Client: A glutamate on one of the target's strands sits beside a stretch of hydrophobic side chains, and my nanobody faces both. The target is the chemotaxis protein CheW from Geothrix: MSESRLLLHARAAGRAFLLPVSELREVVPGSPVTPIPSGPPGIQGVVLHHGEFLPVLDWGVVGGDSDHAAPPAVLAVLRPRLGLPLEGLAGTVEAPEGGLNDPPAEDAWGPILAGLCRLENQDLPVLDPDRLLALLHRLRKAR

The starting nanobody is: DVQLQASGGGSVQAGGSLRLSCVASQNIEGMILLGWYRQVPGSQRERVALILLTYIMYAGSVEGRFTISRDNAKNSIYLQMNNLKPEDSAVYYCRAHRRRTYWGQGTQVTVSS

Folding the sequences together gives this model.
């Protein structure tokens, strides 16, 4: 019996991508993000999640839009309590482990990707939450 | 292995209701995904409704008419289907995923006009 992994097929920063469901604590409907002026780099603000504040990623770290006038449609909560604001969900994809292709060298998401996953007739980037957190940590240490 | 047993299908006239049930041989509380899919002969199996962790998604064609739910104590997944249309006629399969996907054997739903 071969094991497979479940990937969330989502959209953010104008881009379709895949996110390993095993890295998620929860997926919830989005809610208004409270901005934190002068907050940590890469964090746009917080939302209230189960009675506690949850930091919400600013996709500007990979060249995305930083204007957050409207609430996200969906919030994906990573296991180490970081909210990823999503524009939408297309569903889930089941894939074997491994077999990812390298992204183009100039891909703005390159530092946070595990690789590309071939899906029908397109390659979709697979987000690596550990690499994302490492990027945020490096941004905080800059300076 | 997890065995899934689907039931509750049948014949109904358009506008009618049916409730599908799917009983798992093991505890479903730890499943990452629970769902219902449907298939018409000659077509691919298509998603109808999912519970992903705690988040519920529906196909656009059934939103507002179908409701997925679970009862962990009974290791059961349900699909309440209201306002049925002839286009909903299909074999309905339940799905559960933890480390791999398990499928039920299907239950036929036939909606006559």
């Amino acid at each position: 019996m071969s094991e497979s992994r479940l990937l969330l097929h989502a959209r953010a920063a104008g881009r379709a991508f895949l996110l390993p469901v095993s890295e998620l604590r929860e997926v919830v409907p989005g809610s208004p993000v409270t901005p934190i002026p002068s907050g940590p780099p890469g964090i746009q603000g917080v939302v209230l999640h189960h009675g506690e504040f949850l930091p919400v990623l600013d996709w500007g770290v990979v060249g995305g839009d930083s204007d957050h006038a409207a609430p996200p449609a969906v919030l994906a909560v990573l296991r180490p309590r970081l909210g990823l604001p999503l524009e939408g969900l297309a569903g889930t994809v089941e894939a074997p482990e491994g077999g990812l292709n390298d992204p183009p060298a100039e891909d703005a998401w390159g530092p946070i990707l595990a690789g590309l996953c071939r899906l029908e007739n397109q390659d979709l980037p697979v987000l690596d939450p550990d690499r994302l957190l490492a990027l945020l940590h490096r941004l905080r240490k800059a300076r | 292995d997890v065995q899934l047993q689907a039931s509750g299908g049948g014949s109904v006239q358009a506008g009618g209701s049916l409730r599908l049930s799917c009983v798992a041989s093991q505890n479903i509380e730890g499943m990452i995904l629970l769902g219902w899919y449907r298939q018409v002969p000659g077509s691919q199996r298509e998603r109808v409704a999912l519970i992903l962790l705690t988040y519920i998604m529906y196909a656009g064609s059934v939103e507002g008419r179908f409701t997925i739910s679970r009862d962990n104590a009974k290791n059961s997944i349900y699909l309440q289907m209201n306002n049925l249309k002839p286009e909903d006629s299909a074999v309905y399969y339940c799905r559960a995923h933890r480390r791999r996907t398990y499928w039920g054997q299907g239950t036929q739903v036939t909606v006559s006009s």

Consultant: That glutamate is the target's E94, and it meets the binder's CDR3, while CDR1 and CDR2 lie against residues such as V21 and T92. Nanobody numbering here is simply sequential. The structures and binding effects come from a prediction model, so they are presumably sensible guesses, not measurements. Each variant is compared with the template, the best design up to that point.

Client: What does H97->F do in CDR3?

Consultant: It is predicted to boost binding. Histidine rests against the target's L6, whereas phenylalanine also reaches R5 and E94, and the binder's T101 gains a backbone hydrogen bond to E94. The larger, greasier ring probably covers this patch better. The edit enters the template.

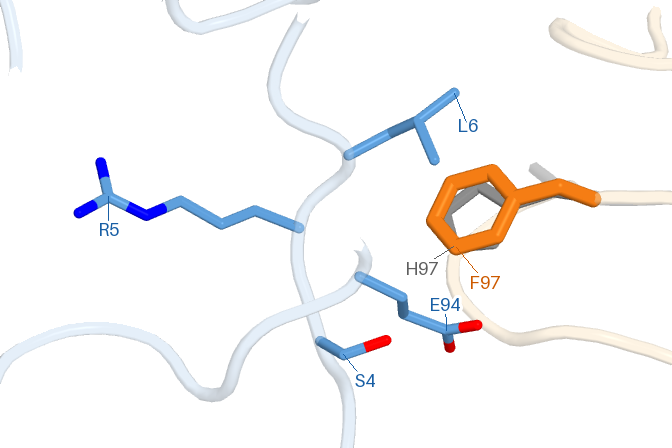
H97->F beside the target's S4, R5, L6 and E94, with the old side chain gray, the new one orange and target residues blue. In every panel, a dashed line is a polar contact in that particular model; the description keeps to bonds found in a majority of the models.

Client: And L53->K in CDR2?

Consultant: That is a predicted loss. Leucine lies against the target's E26. Lysine hydrogen bonds to the backbone of the target's L24, but brings its positive charge near R79, which may repel it. In CDR3, R99 also loses its salt bridge and backbone hydrogen bond, and T101 its backbone bond. Leucine stays.

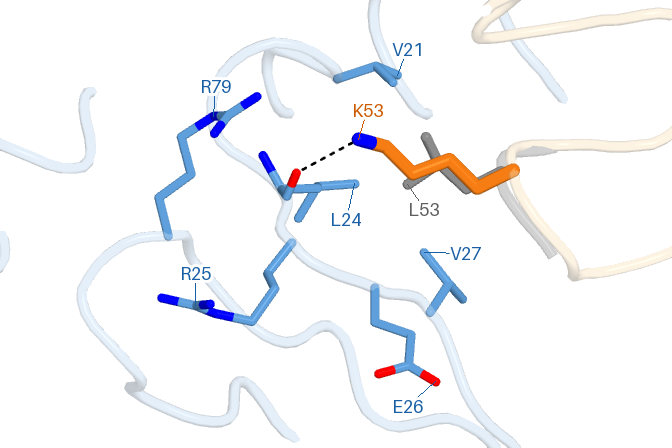
L53->K with the target's L24, E26 and R79.

Client: How about L33->A in CDR1?

Consultant: The variant is predicted to bind more weakly. Leucine contacts the target's L6 and T92, while alanine only grazes L6, presumably leaving a gap.

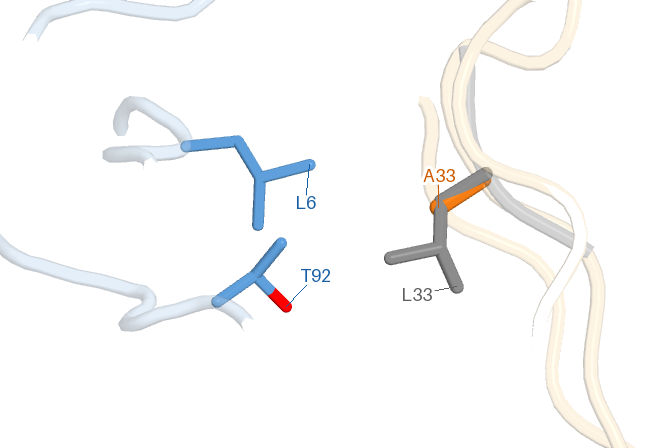
L33->A facing the target's L6 and T92.

Client: What about L33->M?

Consultant: This is also predicted to diminish binding. Methionine reaches the same two target residues, so the contacts don't explain it. Leucine's branched, less flexible shape may simply fit better, and the template keeps it.

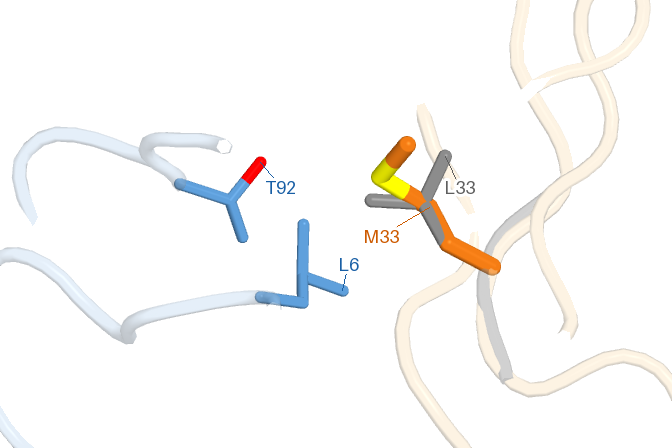
L33->M next to the target's L6 and T92.

Client: How does R99->Y fare in CDR3?

Consultant: It brings a large predicted loss. Arginine forms a salt bridge with the target's E3 and a backbone-to-backbone hydrogen bond with S4. With tyrosine, the model cannot place the binder reliably, so there are no new contacts to read. A bulky, rigid ring may sit poorly against this target loop.

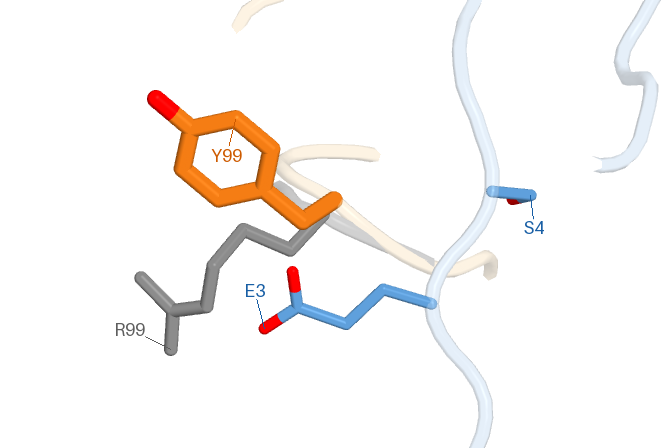
R99->Y laid onto the template's pose, near the target's E3 and S4.

Client: What happens with I32->L in CDR1?

Consultant: The model predicts a gain. In the template, isoleucine just brushes the target's L6 and V21. Leucine settles against V21 and S22 in a target helix, and the binder's L53 picks up V21 and L24. Moving the branch one carbon outward seems to let these side chains nest together. L32 is carried forward.

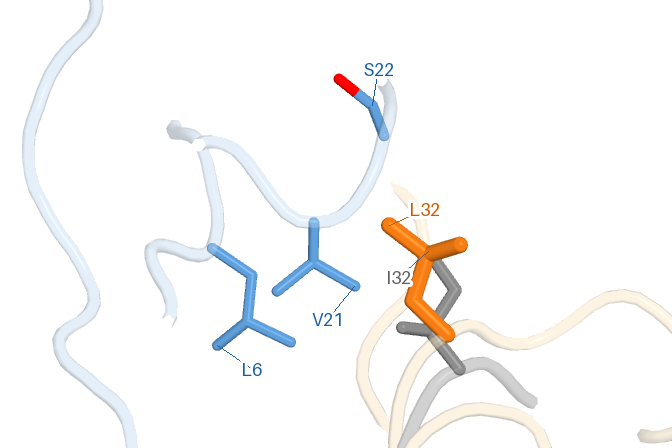
I32->L among the target's L6, V21 and S22.

Client: And R100->P in CDR3?

Consultant: It is predicted to diminish binding sharply. Arginine makes only glancing contact with the target's S2, S4 and E94, yet the proline variant has no dependable placement. The cause may lie in the backbone, since proline removes an amide hydrogen and restricts the loop's shape.

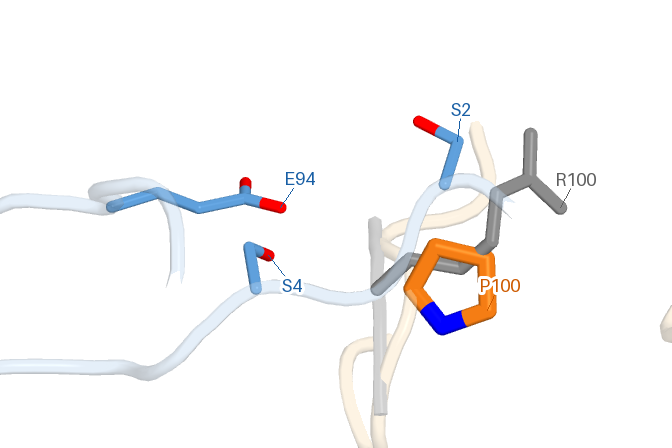
R100->P overlaid on the template's pose, with the target's S2, S4 and E94.

Client: What does R99->N give?

Consultant: Predicted binding is essentially unchanged. Asparagine gives up the salt bridge but still touches the target's E3 and keeps the backbone bond to S4. The charge therefore looks dispensable, and tyrosine's trouble more likely came from its shape. The template retains arginine.

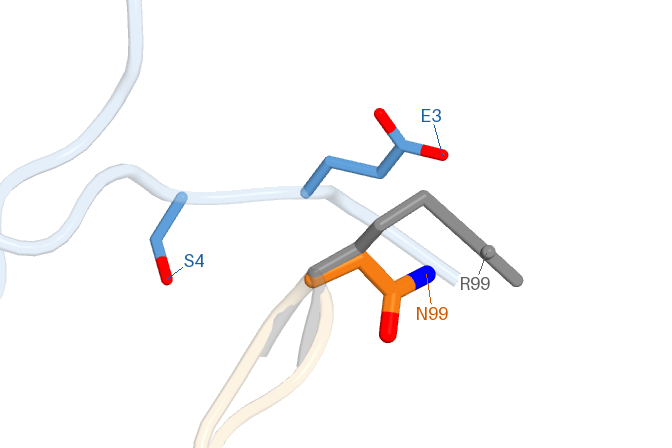
R99->N alongside the target's E3 and S4.

Client: How about T101->K, also in CDR3?

Consultant: This variant is predicted to bind far more weakly. Threonine hydrogen bonds to the target's E94 through both side chain and backbone, whereas lysine leaves the binding position uncertain. Although lysine complements the acid's charge, it probably cannot reproduce the close geometry of a short hydroxyl side chain.

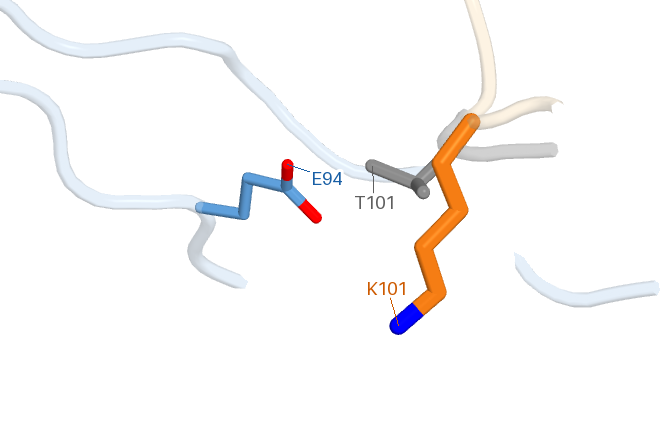
T101->K and the target's E94.

Client: And R95->Y, at the base of that loop?

Consultant: The predicted loss is large. Arginine makes a salt bridge with the target's E94, and with tyrosine no trustworthy complex emerges. A neutral ring cannot replace that charge pairing, though its shape could also be at fault.

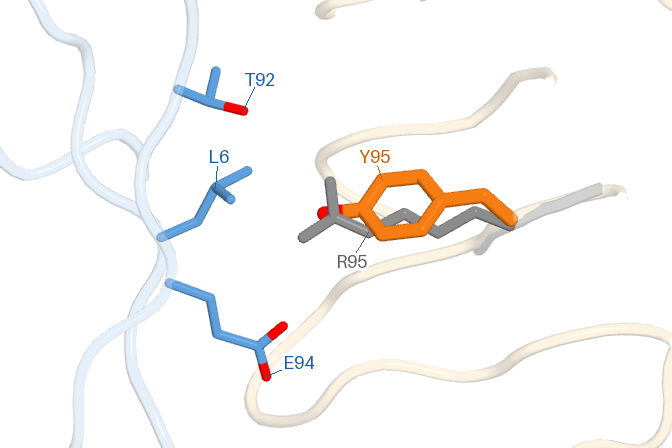
R95->Y placed on the template's pose, near the target's L6, T92 and E94.

Client: What does L53->A do?

Consultant: It is predicted to diminish binding greatly. Leucine now spans the target's V21, L24 and E26, and the alanine variant has no convincing docked arrangement. Taken with the lysine variant, this suggests the spot needs hydrophobic bulk.

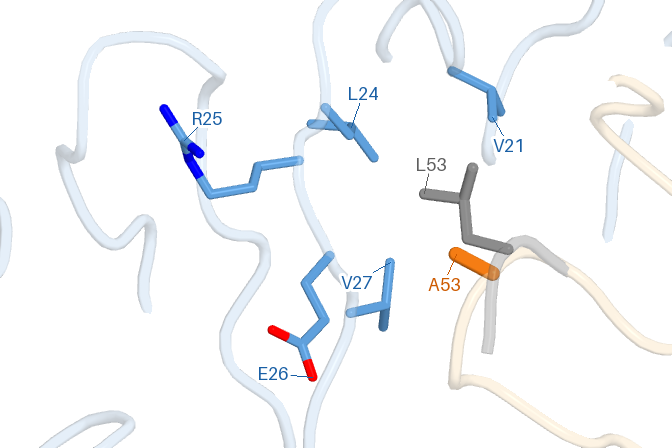
L53->A superimposed on the template's pose, with the target's V21, L24 and E26.

Client: And its neighbor, L52->I?

Consultant: That variant is predicted to bind more tightly. Isoleucine keeps leucine's contacts with the target's V21 and T92 and adds L8. The binder's framework residue R47 also regains a hydrogen bond to the backbone of the target's A90, seen in the starting design. Branching near the backbone apparently suits this hydrophobic patch, the reverse of position 32. I52 joins the template.

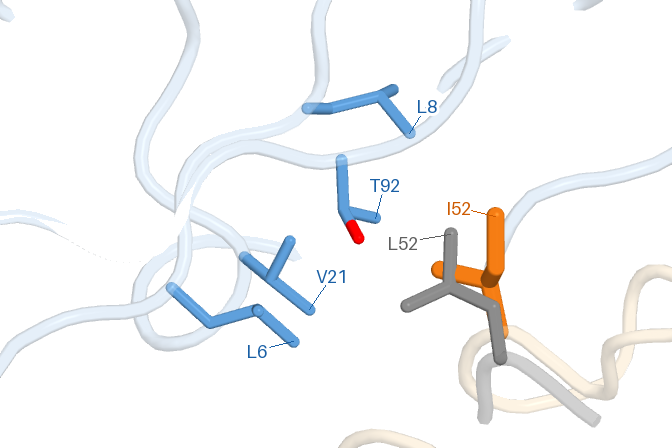
I52 replacing L52 among the target's L6, L8, V21 and T92.

Client: How does F97->Y compare?

Consultant: The prediction is about level. Tyrosine still lies against the target's L6 and E94, and trades the R5 contact for hydrogen bonds to the backbone of S4 and L6. These may only repay the cost of taking a polar group out of water. Phenylalanine remains.

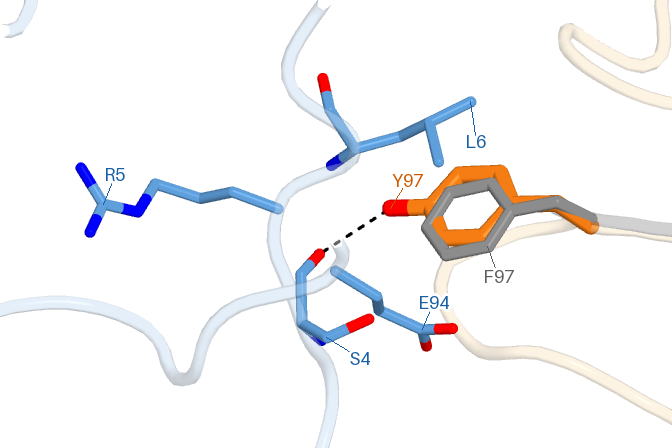
F97->Y with the target's S4, R5, L6 and E94.

Client: And F97->E?

Consultant: That is a steep predicted loss. The ring that covered the target's R5, L6 and E94 is gone, and the model finds no reliable way to seat the binder. Glutamate would plausibly put a negative charge against greasy L6 and close to acidic E94.

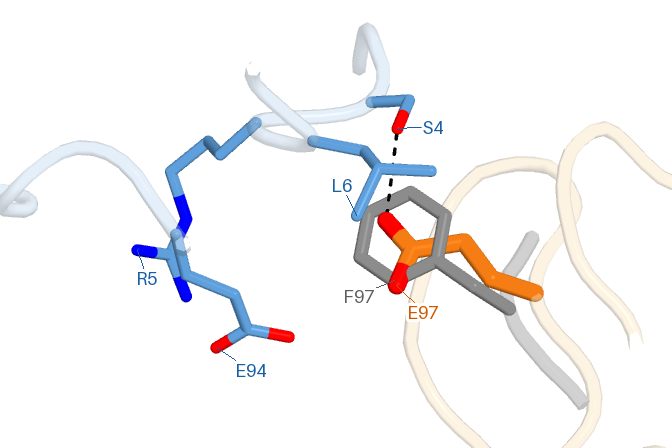
F97->E beside the target's S4, R5, L6 and E94.

Client: What about T54->P in CDR2?

Consultant: Much weaker binding is predicted. Threonine hydrogen bonds to the backbone of the target's V27, while the proline variant's placement is unresolved. Proline has no hydrogen bond donor and may also bend CDR2 away from that strand.

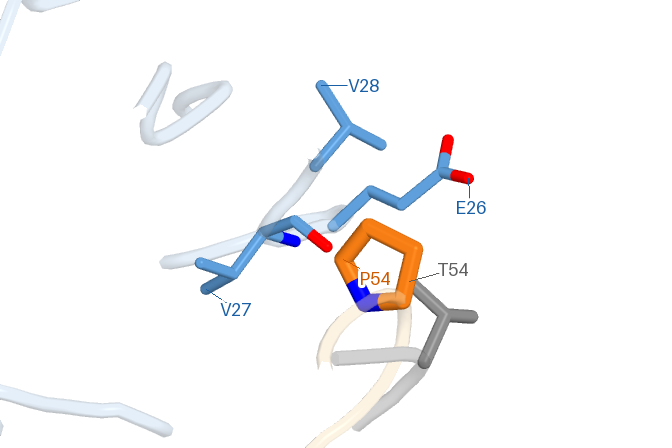
T54->P laid over the template's pose, near the target's E26, V27 and V28.

Client: Which design comes out best overall?

Consultant: The one carrying H97->F, I32->L and L52->I. It is predicted to bind far more tightly than the start, with a confidently modelled interface: DVQLQASGGGSVQAGGSLRLSCVASQNIEGMLLLGWYRQVPGSQRERVALIILTYIMYAGSVEGRFTISRDNAKNSIYLQMNNLKPEDSAVYYCRAFRRRTYWGQGTQVTVSS

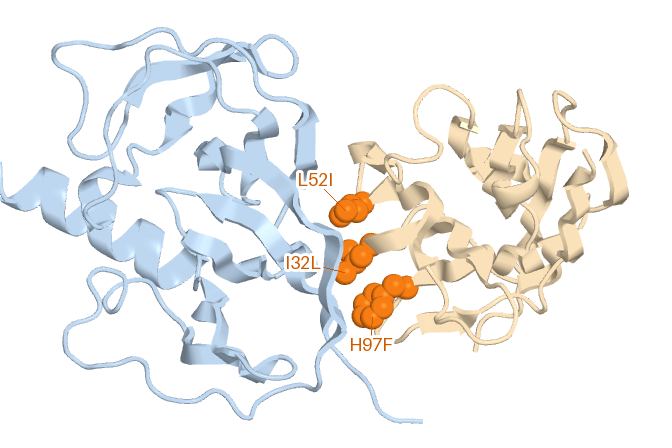
The final complex, with the target pale blue, the binder pale orange and the side chains that differ from the start as orange spheres.

Client: So what does this target want from a binder?

Consultant: Around the target's E94, the predictions favor arginine at binder position 95 and threonine at 101, with an uncharged aromatic ring, phenylalanine or tyrosine, at 97 over the target's L6. Position 99 accepts arginine or asparagine, both preserving the backbone bond to the target's S4.

Across the target's L6, L8, V21 and L24, they favor branched hydrophobic side chains of the right shape: leucine at binder positions 32, 33 and 53, and isoleucine at 52. Threonine at 54 supplies a hydrogen bond to the target's V27. The binder's Y55 and M57 lie against the target's L89, and R47 bonds to A90, but no variant tests these three.

The predictions argue against shrinking the binder's L33 or L53, methionine at 33, lysine at 53 or 101, glutamate at 97, tyrosine at 95 or 99, and proline at 54 or 100.